Exploring a nanobody interface with a DUF7793 protein

The starting design was a 118-residue nanobody, modelled against a helical surface and a neighbouring loop of a DUF7793 domain-containing protein from a Sphingobacteriaceae bacterium. All the structures and binding outcomes described here were computed rather than measured.

Target: MTQNNITETRTASIHIDKNDIVIITMKNCGKVDEYDVLDFNLVLRHLTGGKPVLKLFDGRANWSMDRKAKERAKLENSAHHTLARAVVVSNFIKAALFKYLHELGKKGFPQEFFTDKDEAYKWLLSLKEKPKG

Starting nanobody: EVQLVESGGGLVQAGGSLRLSCAASGSIDRILRSRWYRQAPGKQRELVASINSDGDTNYVDSVKGRFTISRDNAENTLYLQMNSLKPEDTAVYYCWDLIVSGNINSYWGQGTQVTVSS

Residues are numbered sequentially along each chain, with no antibody numbering scheme. In the binder's CDR1, R33 lay against target Y35 and formed a salt bridge with D39. Binder R35 paired with target D33 and D36, but also sat near the like charge of target R10, which was flanked by binder Y37, W96 and W108. In CDR3, L98 rested on target D39, and I104 on the helical residues L42, V43 and H46. Binder N105 and S106 followed target T7 to T9, hydrogen bonding to the backbone of E8.

The R33I/N103G/I104F changes were predicted to hurt binding badly. The model could not place this variant reliably, so only the old contacts offered clues. Isoleucine could not keep the salt bridge to target D39, and phenylalanine may have been too bulky for the spot beside V43. The starting design remained the running best.

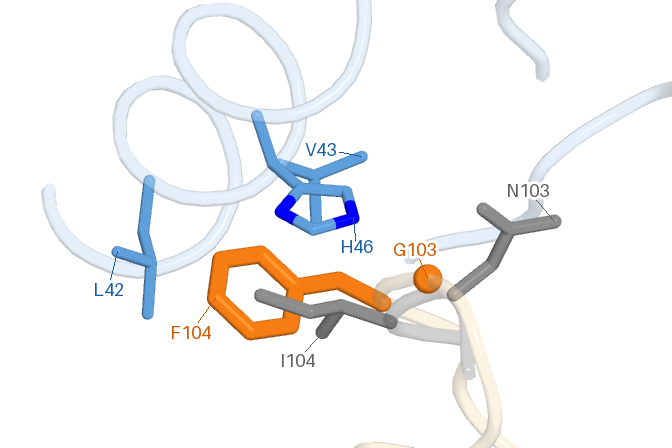
I104F and N103G laid onto the earlier pose near target L42, V43 and H46, with old side chains gray, new ones orange and target residues blue. Dashes in these pictures mark polar contacts in a single prediction; the text goes by what most predictions agree on, which may be fewer bonds.

Binding was evaluated for R35M/N58M/N103S, which fared far worse in the prediction and had no dependable pose. Binder N58 and N103 had only grazed the target, so a likelier cause was methionine removing the positive charge that faced target D33 and D36.

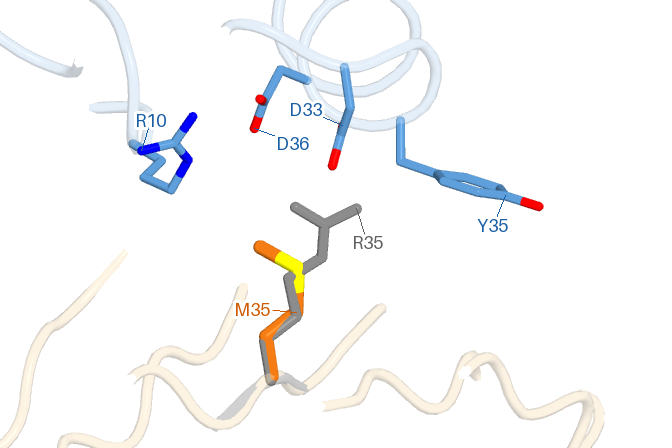
R35M laid onto the earlier pose, with target R10, D33, Y35 and D36.

Binding-wise, the L32V/R33S/R35D variant was predicted to be severely impaired. No convincing complex emerged. Both binder arginines facing the target's aspartates were gone, and one had become an aspartate itself, plausibly turning attraction into repulsion.

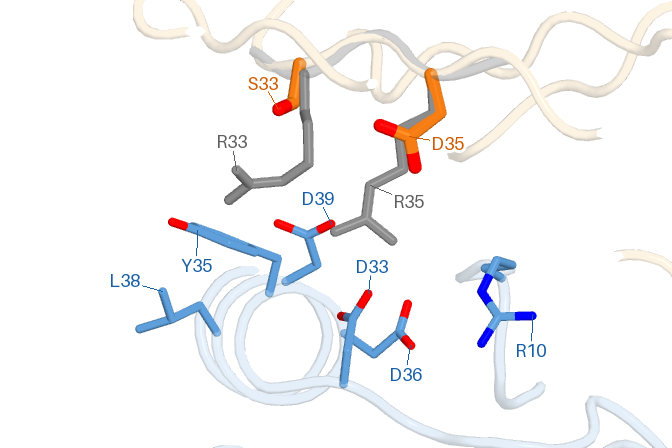
R35D and R33S laid onto the earlier pose, with target R10, D33, Y35, D36, L38 and D39.

The R33T/N103G/N105G changes were expected to weaken binding greatly, and the placement became uncertain. Threonine lacked arginine's charge and reach toward target D39, while the glycines may have loosened CDR3 where it met target T7 and E8.

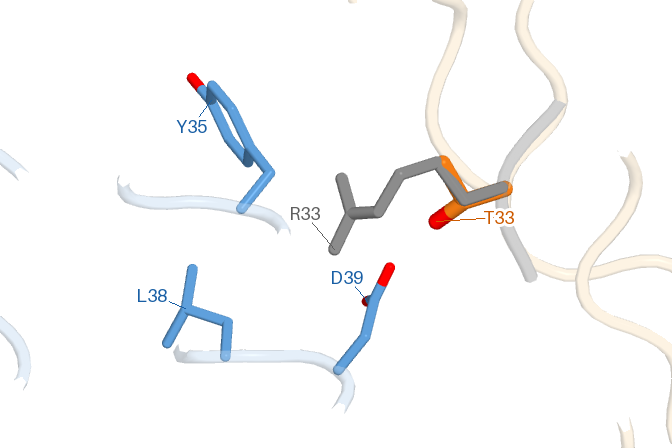
R33T laid onto the earlier pose, with target Y35, L38 and D39.

For D56S/S101T/N105G, computed binding fell sharply, with no trustworthy pose. Binder D56 and S101 had made no lasting contact, whereas N105 had leaned on target T7 and bonded to the E8 backbone. That made the glycine a suspect, although the other changes could have altered loop shape.

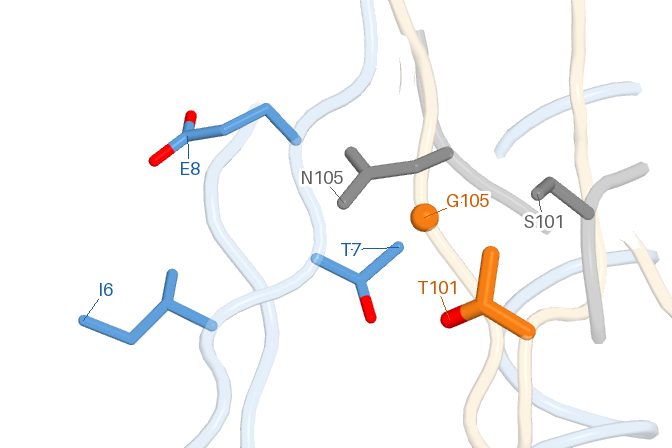
N105G and S101T, with target I6, T7 and E8.

The N58Y/G102N/S106Y variant was much poorer in predicted binding and found no settled position. Binder S106 had held the backbone of target E8 at close range, where a tyrosine ring might not fit. Replacing the flexible binder G102 could also have strained CDR3.

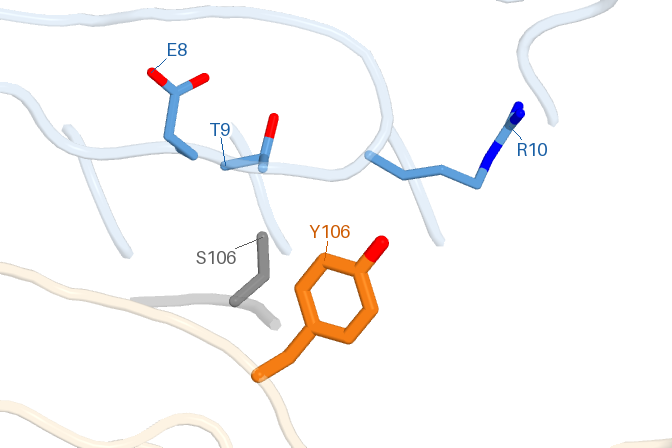
S106Y, with target E8, T9 and R10.

The N58L/W96Q/I104S changes hurt predicted binding. The nanobody adopted a different pose, in which its L58 gained contact with target Y35 but Q96 lost the tryptophan's hold on R10. Binder S104 merely brushed target T7 and E8, leaving the helix. Giving up two large nonpolar side chains probably outweighed the gain.

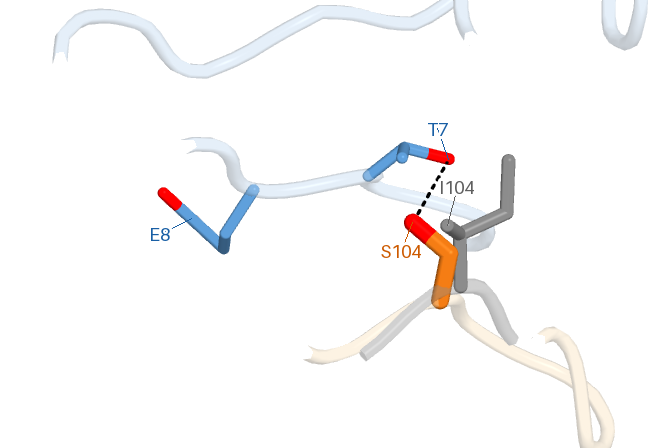
I104S near target T7 and E8, with the old binder laid onto the new pose.

Binding was modelled for R33V/I104S/S106N, which did far worse and could not be positioned with confidence. The changes removed the binder's salt bridge to target D39, shrank its nonpolar contact with the helix and enlarged the residue beside E8. Any of these could have mattered.

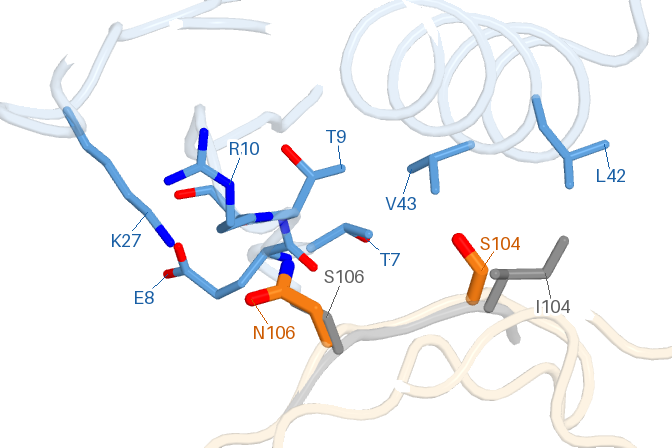
I104S and S106N laid onto the earlier pose, with target residues including E8, T9, L42 and V43.

Binding-wise, the R33H/N58D/N103F variant was predicted to be improved. Where binder N103 had only skimmed target H46, F103 spread across Q3, N5, I6, T7 and L47, suggesting that a broad, nonpolar ring suited this junction of loop and helix. Binder D58 gained a hydrogen bond and packing with target Y35, and H33 lay against D39 and L42.

The pose shifted too. Binder R35 left target D33 and D36, escaped the repulsion of R10, and took over the D39 salt bridge while resting on Y35. Binder L32 settled against target L42. No single change could be credited, and all three were carried forward as the running best.

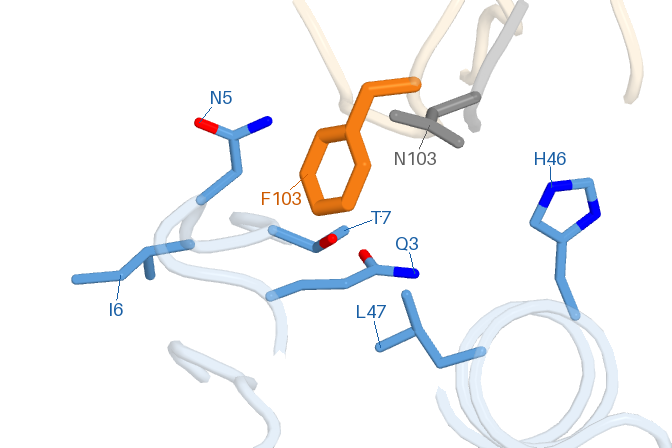
N103F, with target Q3, N5, I6, T7, H46 and L47.

The R35K/I104H/S106N changes were predicted to damage binding heavily, leaving no reliable pose. In the running best, binder I104 nestled against target V43, H46 and L47, a largely nonpolar site that histidine may have suited poorly. Lysine kept the charge at binder position 35, while asparagine might have disturbed the bonds to target E8.

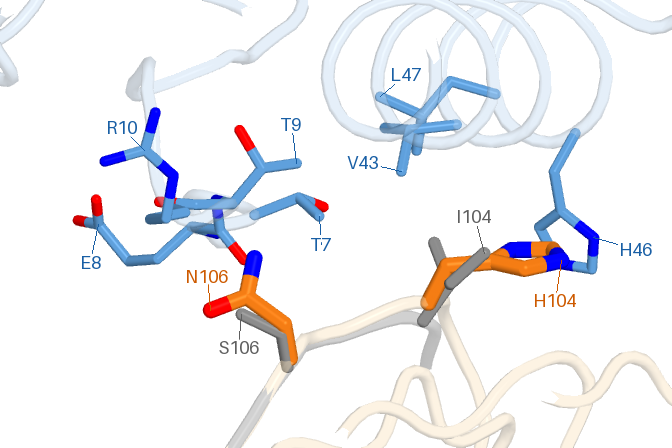
I104H and S106N laid onto the earlier pose, with target residues including E8, V43, H46 and L47.

Evaluation of D58W/I104H/N105E gave a large predicted loss and no clear placement. Besides repeating the histidine at binder position 104, it replaced the aspartate bonded to target Y35 with a bulky ring. It also put a negative charge near target E8, which may have been unwelcome.

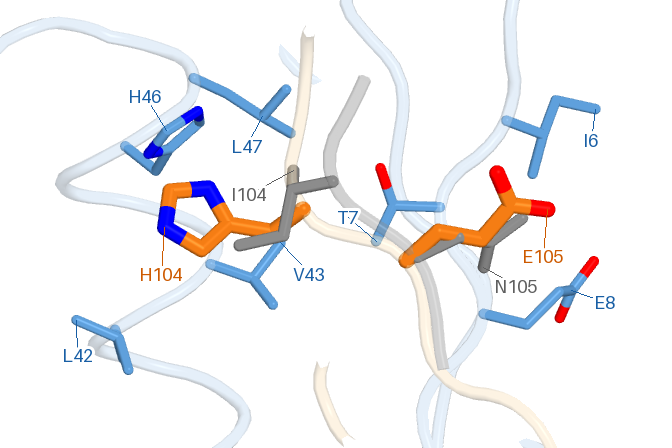
I104H and N105E laid onto the earlier pose, with target residues including T7, E8, V43 and H46.

The H33K/F103Q/I104L variant was greatly impaired in computed binding, and its pose was unresolved. Glutamine gave up the ring that had covered target I6 and L47. Leucine kept binder position 104 nonpolar but branched differently, so shape may have mattered as well.

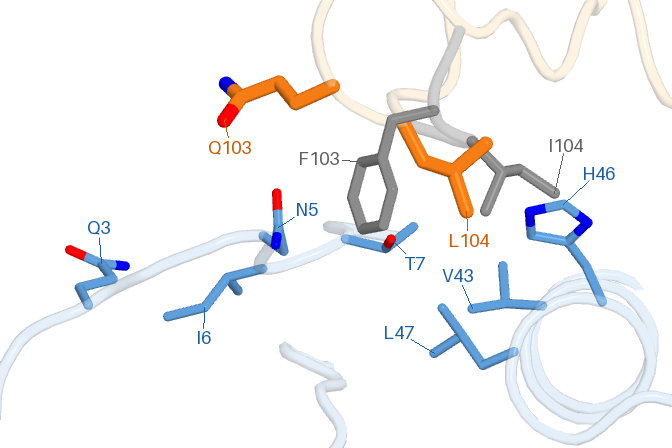
I104L and F103Q, with target Q3, N5, I6, T7, V43, H46 and L47.

The R30L/D58W/S106T changes sharply reduced predicted binding, again without a credible complex. Binder R30 had hardly reached target H46. More plausibly, tryptophan was too large beside target Y35, or threonine's extra methyl group hindered the close backbone pairing with E8.

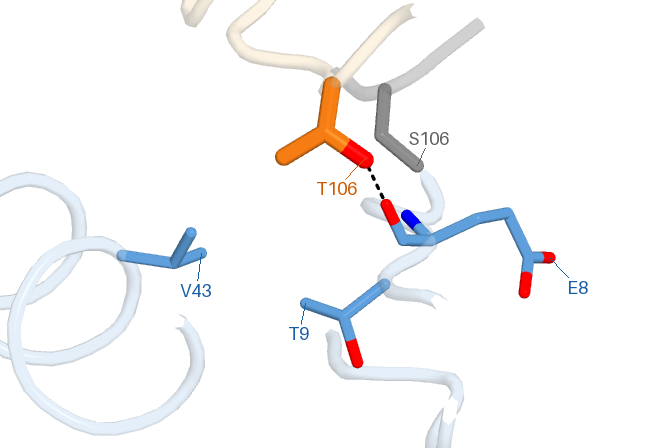
S106T, with target E8, T9 and V43.

Binding was assessed for R30S/S50R/F103P, which came out worse in the prediction. Binder R50 touched target Y35 as serine had, but neither S30 nor P103 held any steady contact, so the phenylalanine's whole patch was lost. Binder L32 and H33 left target L42, and R35 approached R10 again. New hydrogen bonds to target D39 and the Y35 backbone apparently did not compensate.

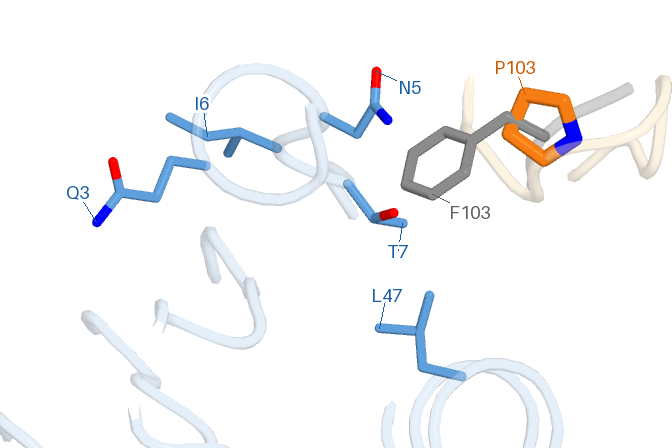
F103P, with target Q3, N5, I6, T7 and L47.

Binding-wise, the R35Y/D58I/L98W variant was expected to be far weaker, and it lacked a convincing pose. The changes removed the salt bridge to target D39 and the aspartate's hydrogen bond to target Y35. Tryptophan may also have overfilled the space that binder L98 occupied against L42 and V43.

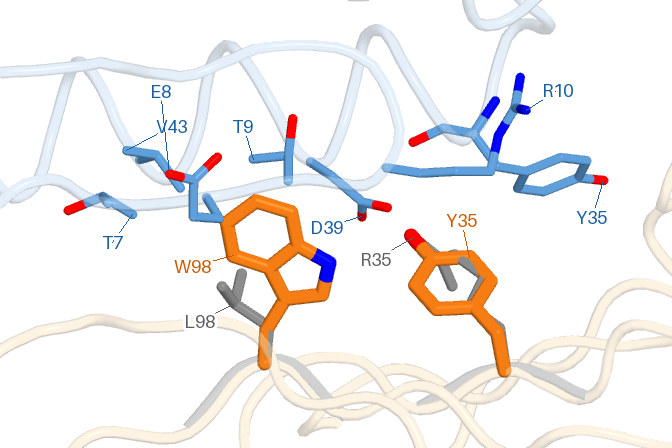
L98W and R35Y laid onto the earlier pose, with target residues including R10, Y35, D39 and V43.

The L32Y/R35K/I104T changes hurt modelled binding severely, and the nanobody could not be placed reliably. Threonine offered a smaller, more polar surface to target V43 and L47, and tyrosine may have crowded L42. The lysine's own effect could not be separated.

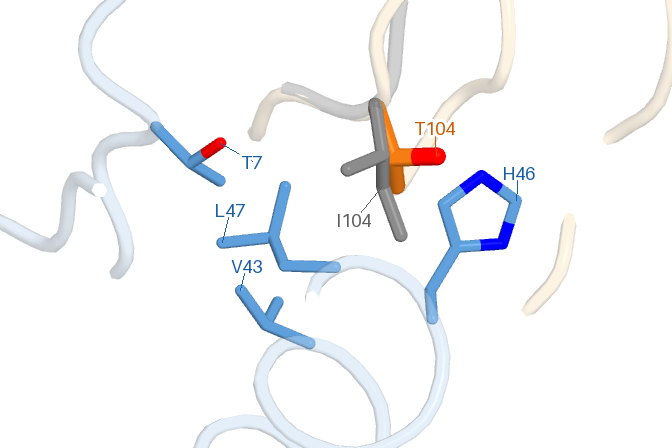
I104T laid onto the earlier pose, with target T7, V43, H46 and L47.

Binding was computed for R30N/R35K/D58Y, which improved it. Binder K35 kept the salt bridge to target D39 and the contact with Y35, adding a bridge to D36 and a hydrogen bond to the Y35 backbone. Binder Y58 lay against that same tyrosine without the aspartate's hydrogen bond, and N30 made no lasting contact. Binder H33 moved from target L42 toward Y35 and L38, and now hydrogen bonded to D39.

These changes were carried into the running best. Lysine at 35 and tyrosine at 58 had both appeared in poor variants, which suggested that their companions or the surrounding pose had been the trouble there.

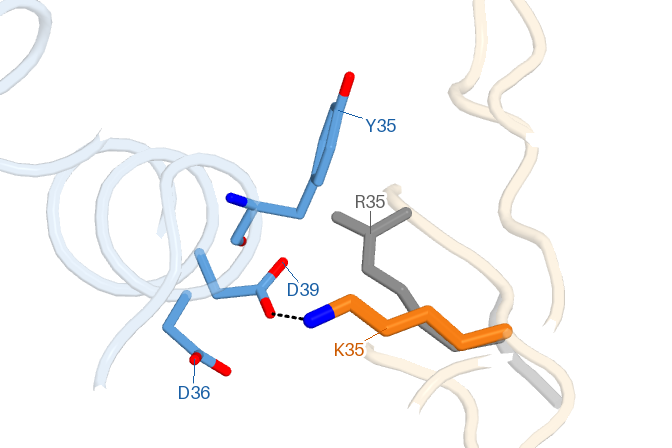
R35K, with target Y35, D36 and D39.

The H33R/Y58F/N105R variant was strongly impaired in predicted binding, had no dependable pose and was not kept. Arginine had served at binder position 33 originally, but might now have competed with K35 for target D39. Losing the hydroxyl of binder Y58, or lengthening the side chain beside target E8, could also have contributed.

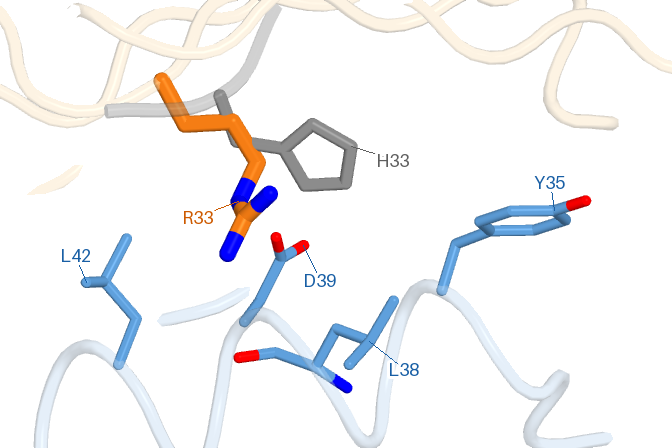
H33R, with target Y35, L38, D39 and L42.

The best design overall carried R30N/R33H/R35K/N58Y/N103F relative to the start. It was predicted to bind better, and its interface was modelled with confidence.

Final nanobody: EVQLVESGGGLVQAGGSLRLSCAASGSIDNILHSKWYRQAPGKQRELVASINSDGDTYYVDSVKGRFTISRDNAENTLYLQMNSLKPEDTAVYYCWDLIVSGFINSYWGQGTQVTVSS

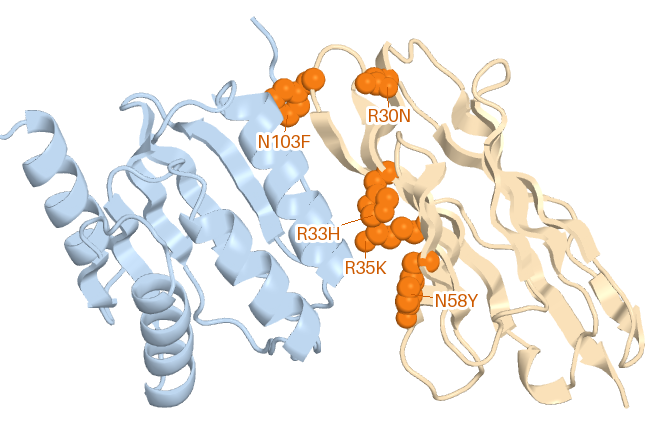
The final complex, with the target pale blue, the binder pale orange and side chains that differ from the start as orange spheres.

Because changes always came in groups, what the predictions favored at each position remains an inference. Facing target D36 and D39, they favored a positive charge at binder position 35, finally lysine, kept away from target R10, with histidine at 33 as a hydrogen-bond partner. Target Y35 was met by tyrosine at 58 and the binder's framework L47, while binder Y37 and W108 lay against R10.

In CDR3, the predictions favored nonpolar side chains of the right size: leucine at 98 on target L42 and V43, phenylalanine at 103 across N5 to T7 and L47, and isoleucine at 104 against V43, H46 and L47. Beside the target's E8 backbone, they favored keeping binder N105 and S106. Every variant that altered 104, 105 or 106, removed the charge at 35, or replaced F103 had worse predicted binding, making those the changes to avoid.